Reshaping a nanobody interface with gamma-glutamylcyclotransferase

The starting design is a 113-residue nanobody that sits against loops and a helix of its target, gamma-glutamylcyclotransferase, mainly through CDR2. Every structure here is predicted, and every verdict on binding is computed from those models, not measured.

Target: MARHFFFYGTLRRDLVTAPSAKLIEGLELVGPATLKGRIFAKFDPRGAYPVLLRDGIGTVHGIVCRGGERFTIRSLAALDRYEGAARAGGEYVRRPMPVMLGRGGAITADAYLYTRRVTPDLIPIPHGDFARWLAETGERPFG

Starting binder: EVQLVESGGGVVQPGGSLRLSCVASRISVSTVSMAWYRQTPGNQRDWLATILIRGNTYYADSVKGRFTVSRDNAKNTVYLQMNSLRPEDTALYYCRDLRNGYWGQGTLVTVSS

This is the structural model for those sequences.
């Protein structure tokens, strides 16, 4: 059963670092995509990472991957644990979202949505592209 | 260990201006994002302004247009220029190193007639 994921942050194939690359190892690249929402940057001693809200009218840029034969139930559990989505009250929750592929039209993909209140110190990313934001600001990604 | 020392607080009349300084040691202010916060008695620290590594700045709505954060790399110092001060700006003001999470000890600003 193929499952699609929309990654907009540090698990994007073009941003992921070696320590976290194993989390997406069993996923196959589908391509660049967008979804309707908005993202903010959040700071941590280990680096900056984005949080996604579905309540905005903006465009969020990301990468869609799908589960291949090597992407198992154990692989999904590891992703959910990494994102803090394995328990109630965690920082993210995984939900299906409508996503527009750059080529190939609309699909449904799971995305990790922020569960907490947006505090005023979170930095909005109006253009919706975390990789671009890192390049513009010189900030380092979480990892 | 990183140290942050705020200064420039004092007593000022409504409508007045102050410039706060945050002098850093054991870290270069050019290599980290820095932020200003303030705190009134009995409340959590409120975020005011952030300056990112490449100089992008962001402000809380309550101070936008009145406060300006800036950086002087030669003096290893971050500033908060506060204009059009109001009695509700009375607080203890802190700078923070967002990479390492360090806080300064604070500098008191009192805005009163």
């Amino acid at each position: 059963m193929a499952r699609h994921f929309f990654f907009y942050g540090t698990l994007r194939r073009d941003l992921v670092t070696a320590p976290s690359a194993k989390l997406i190892e069993g996923l196959e690249l589908v391509g660049p995509a967008t979804l309707k929402g908005r993202i903010f940057a959040k700071f941590d001693p280990r680096g900056a990472y984005p949080v996604l809200l579905r309540d905005g009218i903006g465009t969020v840029h990301g990468i869609v991957c799908r589960g291949g034969e090597r992407f198992t139930i154990r692989s999904l559990a590891a992703l959910d644990r990494y994102e803090g989505a394995a328990r109630a009250g965690g920082e993210y929750v995984r939900r299906p979202m409508p996503v527009m592929l750059g080529r190939g039209g609309a699909i449904t993909a799971d995305a990790y949505l922020y569960t907490r209140r947006v505090t005023p110190d979170l930095i909005p990313i109006p253009h919706g592209d975390f990789a671009r934001w890192l390049a513009e600001t010189g900030e380092r990604p979480f990892g | 260990e990183v140290q942050l020392v705020e200064s420039g607080g004092g007593v000022v009349q409504p409508g007045g201006s102050l410039r706060l300084s945050c002098v850093a040691s054991r870290i270069s202010v050019s290599t980290v994002s820095m932020a200003w916060y303030r705190q009134t008695p009995g409340n959590q620290r409120d975020w005011l302004a952030t300056i990112l590594i490449r100089g992008n700045t962001y402000y809380a709505d309550s101070v936008k247009g009145r406060f300006t954060v800036s950086r002087d790399n030669a003096k290893n110092t971050v500033y908060l220029q506060m204009n059009s001060l109001r009695p509700e700006d009375t607080a203890l003001y802190y700078c923070r190193d967002l990479r390492n999470g360090y806080w300064g000890q604070g500098t008191l600003v009192t805005v009163s007639s």

Numbering runs sequentially along each chain, not by an antibody scheme. In CDR2, binder L52 rests on target F43, W133, T137 and E139, while binder Y58 meets target I123. Elsewhere, binder S33 hydrogen-bonds to target E139, binder W47 covers target P120 and D121, and binder L98 touches target F43. Each variant is made from the baseline, the best design so far, and compared with it.

1. Problem: Is the I53L+R54K variant predicted to be worse at binding the target than the baseline? Solution: No, it is predicted to be better. Both CDR2 positions keep their contacts. Binder L53 lies against target E139 and bonds to it through its own backbone, while binder K54 hydrogen-bonds to the backbone of target A135 and T137. The contacts do not explain the gain. Both replacements carry forward.

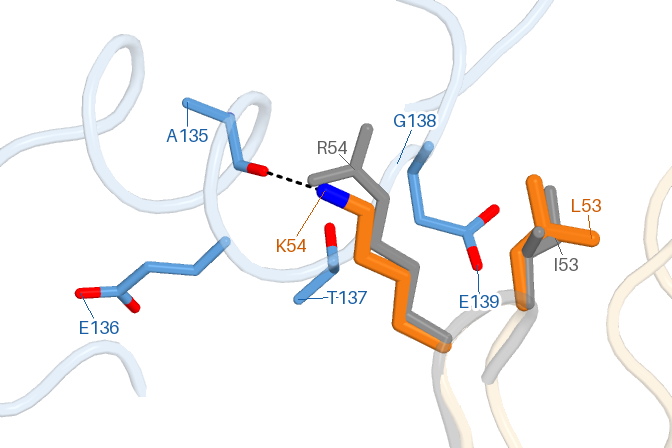
I53L+R54K beside target A135 to E139, with old side chains gray, new ones orange and target residues blue. Dashes in these pictures mark polar contacts in a single prediction; the text goes by what most predictions agree on, which may be fewer bonds.

2. Problem: Does the modelled binder bind better with L52T+K54H? Solution: No, far worse in the model. Binder L52 had touched target F43 and T137, and binder K54 had bonded to the target backbone, but the variant cannot be placed reliably. Threonine may offer too little nonpolar surface, or histidine may lack lysine's reach. The baseline stands.

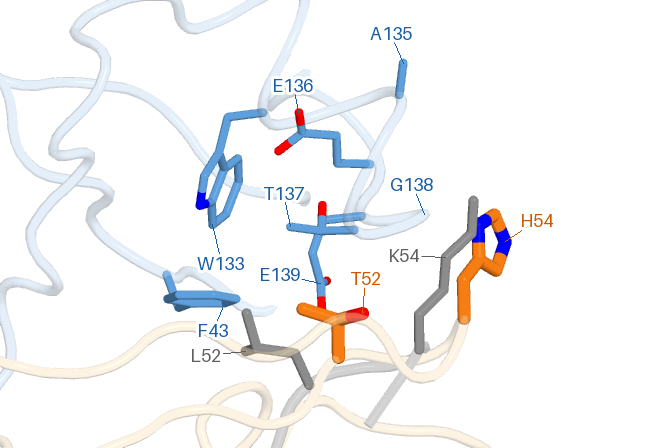
L52T+K54H with target F43, W133 and A135 to E139.

3. Problem: True or false: K54G+Y58F weakens predicted binding. Solution: True, it is predicted to be much weaker. Glycine removes the side chain beside target T137 and G138 and loosens the loop, while phenylalanine strips the hydroxyl from the ring touching target I123. No dependable pose emerges to show which change matters, and neither is kept.

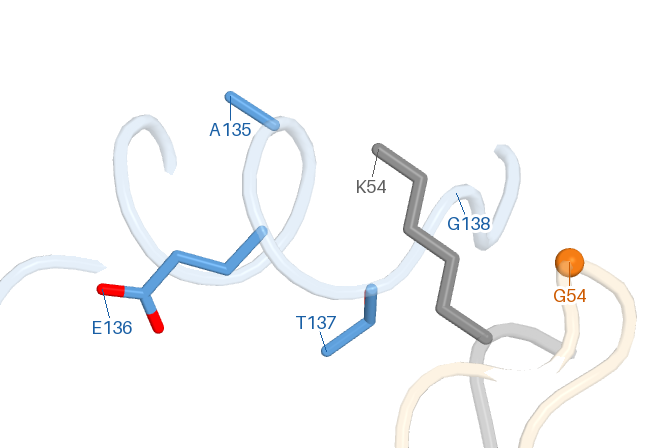
K54G beside target A135 to G138.

4. Problem: Is N56T expected to render the binder less effective at binding? Solution: Yes, far less effective, by prediction. Binder N56, in CDR2, only grazes target E136 and T137, yet with threonine the model finds no convincing placement. Such light contacts do not account for so large a loss. The baseline keeps N56.

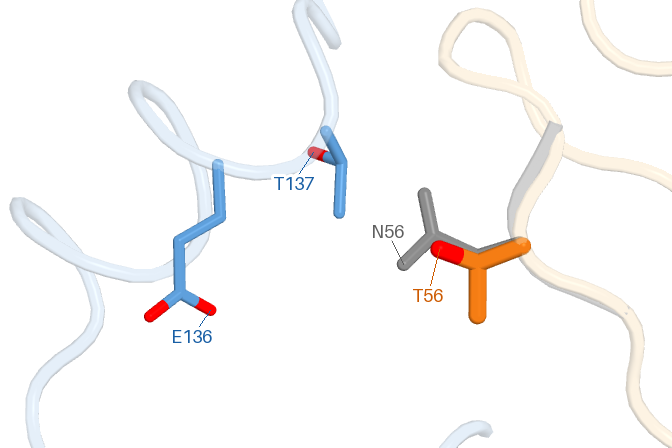
N56T, laid onto the earlier design's pose, near target E136 and T137.

5. Problem: Would the binder be predicted to bind better or worse after N56R+R99E? Solution: Worse, apparently. Binder R56 skims target E136 and T137 as asparagine did. In CDR3, binder E99 turns a like-charge encounter with target R140 into a salt bridge, but now sits near the negative target E139. Binder K54 also loses its backbone bond to target T137 and its contact with G138. These costs may outweigh the new bridge, and the pair is dropped.

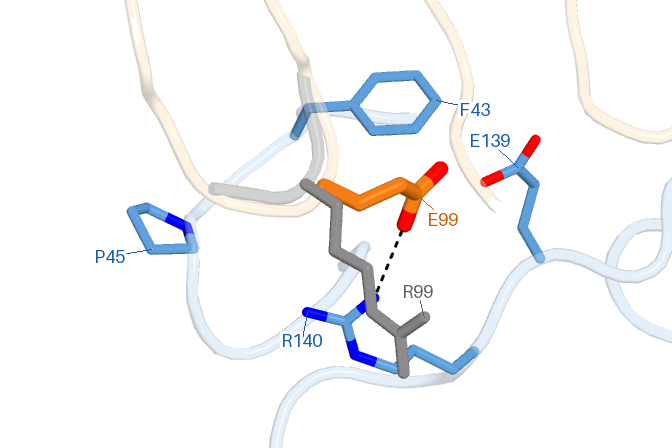
R99E with target F43, P45, E139 and R140.

6. Problem: Is the L52Y+L53R variant computed to bind worse than the baseline? Solution: No, its computed binding is better. Binder Y52 gives up leucine's contact with target F43, stays on T137, and both touches and hydrogen-bonds to W133. Binder R53 bonds to the backbone of target G138 in place of the earlier bond to E139. In the framework, binder Y37 and Q44 now meet target P120, as binder W47 leaves it and binder Y58 leaves target I123. A ring with a polar tip plausibly suits the target's tryptophan, though neither replacement can be credited alone. Both join the baseline.

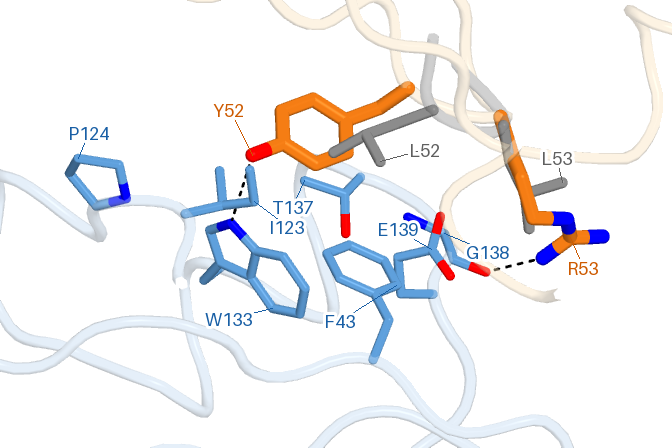
L52Y+L53R with target F43, W133 and T137 to E139.

7. Problem: Does Y58R give better predicted binding? Solution: No, the prediction is far worse. Binder Y58, which now rests on target P126, gives way to an arginine that forms a salt bridge with target E136. Meanwhile, binder R53 comes close to the likewise positive target R140. The bridge seems a poor exchange for ring packing against proline, especially with added repulsion. Y58 stays.

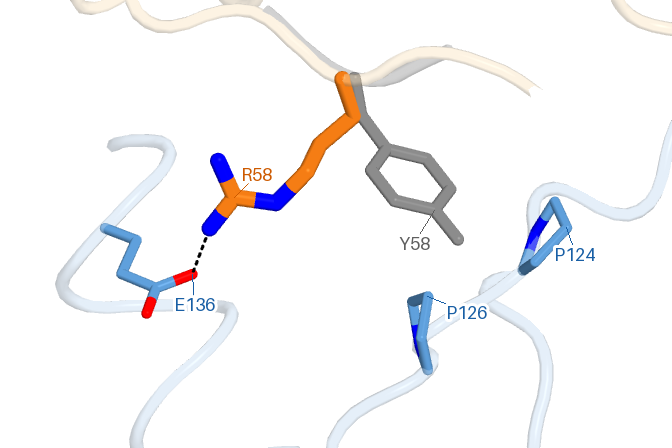
Y58R with target P124, P126 and E136.

8. Problem: True or false: Y52L+N56I makes the modelled binder weaker. Solution: True, modelled binding falls sharply. In the baseline, binder Y52 hydrogen-bonds to target W133, and binder N56 to the backbone of target E136. Neither new side chain can form hydrogen bonds, which may be why no trustworthy pose appears. Both are discarded.

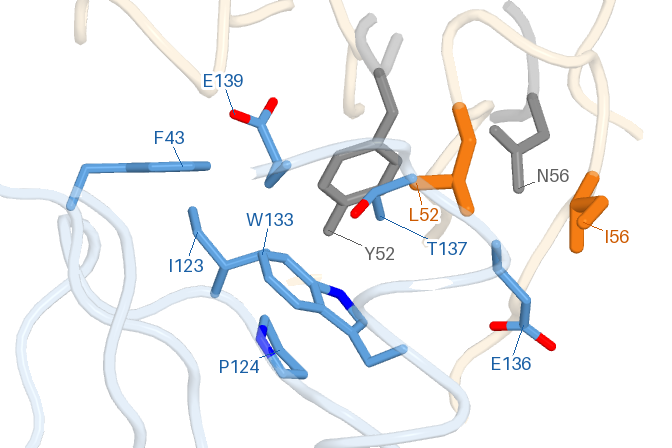
Y52L+N56I with target W133, E136, T137 and E139.

9. Problem: On the current baseline, is N56T expected to make binding less effective? Solution: No, it is expected to be more effective. Binder T56 keeps asparagine's bond to the backbone of target E136 and adds packing against that residue, perhaps through its methyl group. Binder Q44 gains a bond to the backbone of target V118, binder Y58 gains one to target H127, and packing on target E139 passes from binder R53 to Y52. The same replacement fares badly in variant 4, so its value appears to depend on binder positions 52 and 53. T56 is adopted.

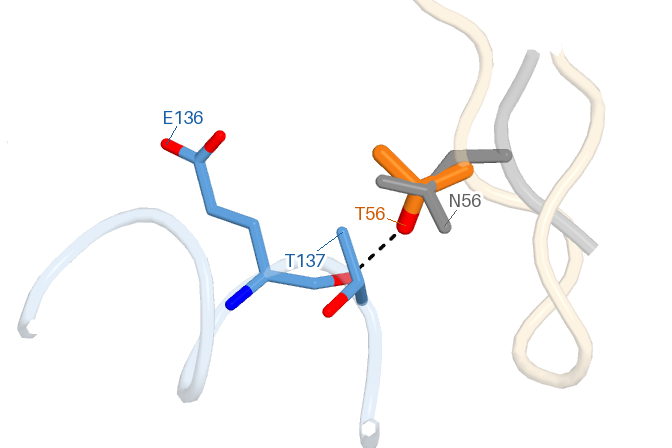
N56T beside target E136 and T137.

10. Problem: Would predicted binding be better or worse after Y52F+L98A? Solution: Much worse, the model suggests. Binder F52 still lies against target W133, T137 and E139, but lacks the hydroxyl that bonded to W133. In CDR3, the shorter A98 reaches target F43 but no longer I123. Binder R96 also loses its links to target P120 and D121. Either replacement could be responsible, and neither is retained.

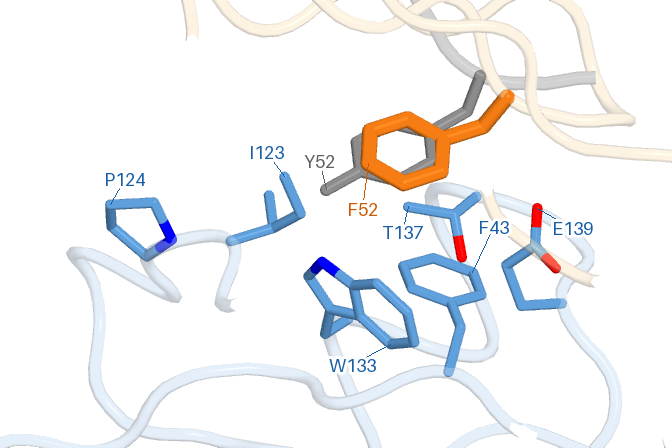
Y52F with target F43, I123, W133, T137 and E139.

11. Problem: Is the Y52F+T56N variant predicted to bind worse than the baseline? Solution: Yes, it is predicted to be worse. Binder F52 again lacks the bond to target W133, and trades contact with target E139 for F43. Binder N56 still bonds to the backbone of target E136 but leans on T137 instead. Binder Q44 and R96 lose their bonds to the target backbone. The result fits a role for the tyrosine hydroxyl, although undoing T56 could explain it too. The baseline is unchanged.

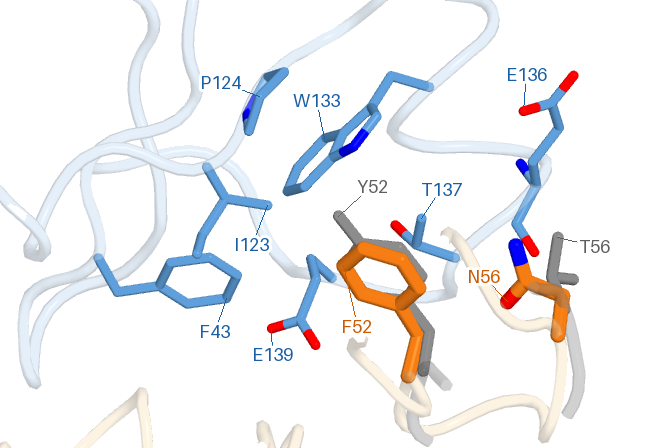
Y52F+T56N with target F43, W133, E136, T137 and E139.

12. Problem: Does the modelled binder bind better with Y52V+T56D? Solution: No, far worse in the model. The small binder V52 touches target E136 and T137 but misses W133, and binder D56 brings a negative charge up to target E136. The pose shifts, separating binder Y37 from target P120 and breaking the bond between binder S33 and target E139. Lost bulk and charge repulsion are both plausible causes. The pair is set aside.

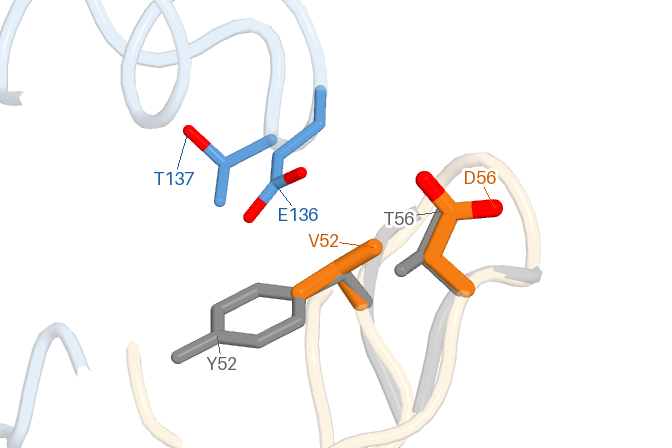
Y52V+T56D near target E136 and T137, with the old binder laid onto the new pose.

13. Problem: True or false: R96M weakens computed binding. Solution: True, it is computed to be weaker. Binder R96, in CDR3, forms a salt bridge with target D121 and a hydrogen bond to the backbone of P120. Methionine makes neither and merely brushes target D121 and I123. This lone replacement suggests that the site rewards a positive hydrogen-bond donor, and R96 remains.

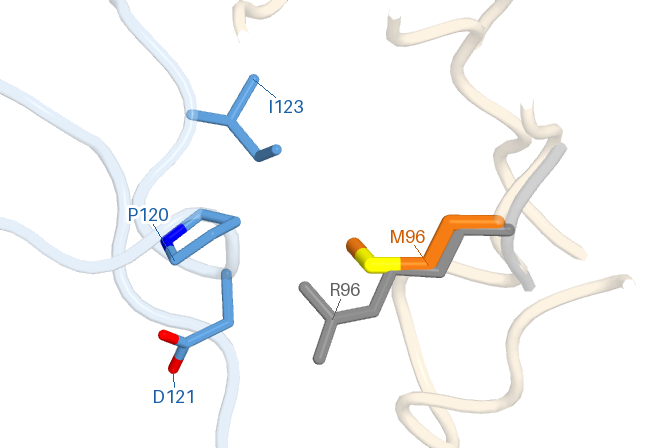
R96M with target P120, D121 and I123.

14. Problem: Is Y52L+Y58H expected to render the binder less effective? Solution: Yes, expected binding is far poorer. Both binder tyrosines had touched target W133, with Y58 also covering target P126 and bonding to target H127 and E136. The variant has no reliable placement, but its smaller side chains probably cannot span this surface. The baseline keeps both tyrosines.

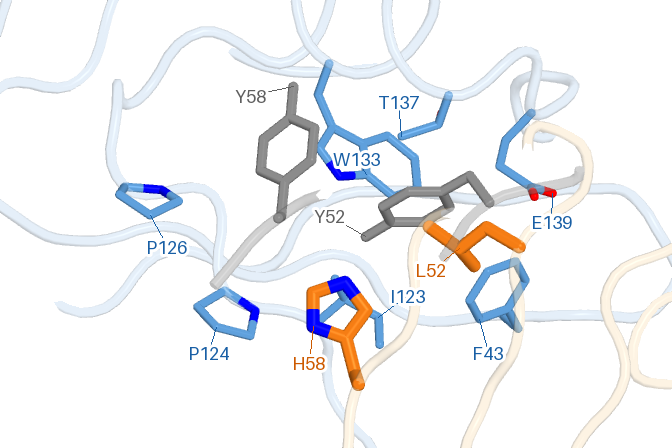
Y52L+Y58H with target P126, W133, T137 and E139.

15. Problem: Would the binder be predicted to bind better or worse after S28T+R99L? Solution: Better, by prediction. Binder position 28, in CDR1, has no lasting target contact before or after. Binder R99 also has none in this baseline, whereas L99 lightly touches target F43, D44 and P45. A nonpolar side chain may suit that patch, but such faint contacts leave the gain largely unexplained. Both replacements are kept.

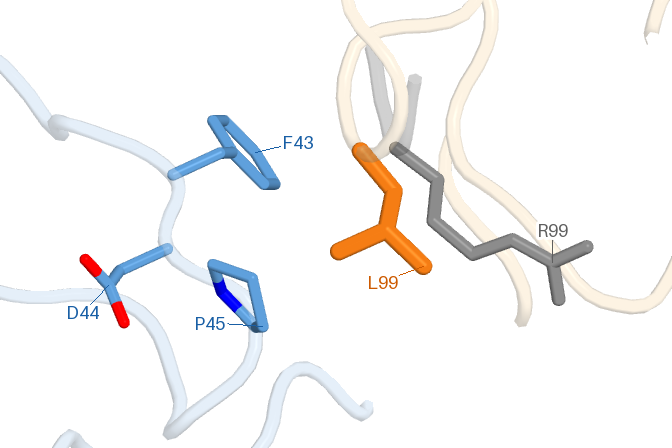
R99L beside target F43, D44 and P45.

The best design overall is variant 15, which carries S28T+L52Y+I53R+R54K+N56T+R99L relative to the start. It is predicted to bind far better than the starting design, and its interface is modelled with confidence.

Final binder: EVQLVESGGGVVQPGGSLRLSCVASRITVSTVSMAWYRQTPGNQRDWLATIYRKGTTYYADSVKGRFTVSRDNAKNTVYLQMNSLRPEDTALYYCRDLLNGYWGQGTLVTVSS

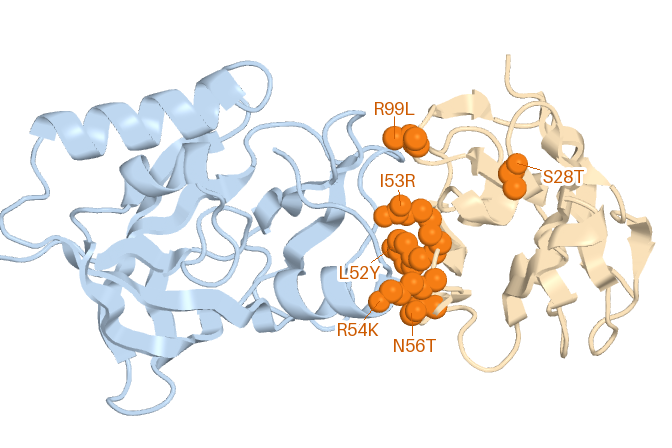
The whole final complex, with the target pale blue, the binder pale orange and side chains that differ from the start as orange spheres.

The predictions favor a CDR2 that combines aromatic packing with hydrogen bonds: tyrosine at binder 52 against target W133, and tyrosine at binder 58 across target P126, H127 and E136. Between them, binder R53 forms a salt bridge with target E139, and binder K54 bonds to the backbone of target A135. Threonine is favored at binder 56, beside target E136, once Y52 and R53 are present.

Beyond CDR2, the predictions favor a positive side chain at binder 96 for target D121. The best model also has binder L98 spanning target F43 and I123, with binder framework residues Y37, Q44, W47 and W103 lining the target loop from V118 to P124. The predictions discourage variants that give up either CDR2 tyrosine, shorten binder 54 or 98, or put an acid beside target E136, though most of that evidence comes from paired replacements. They also warn against trading established packing for a new salt bridge.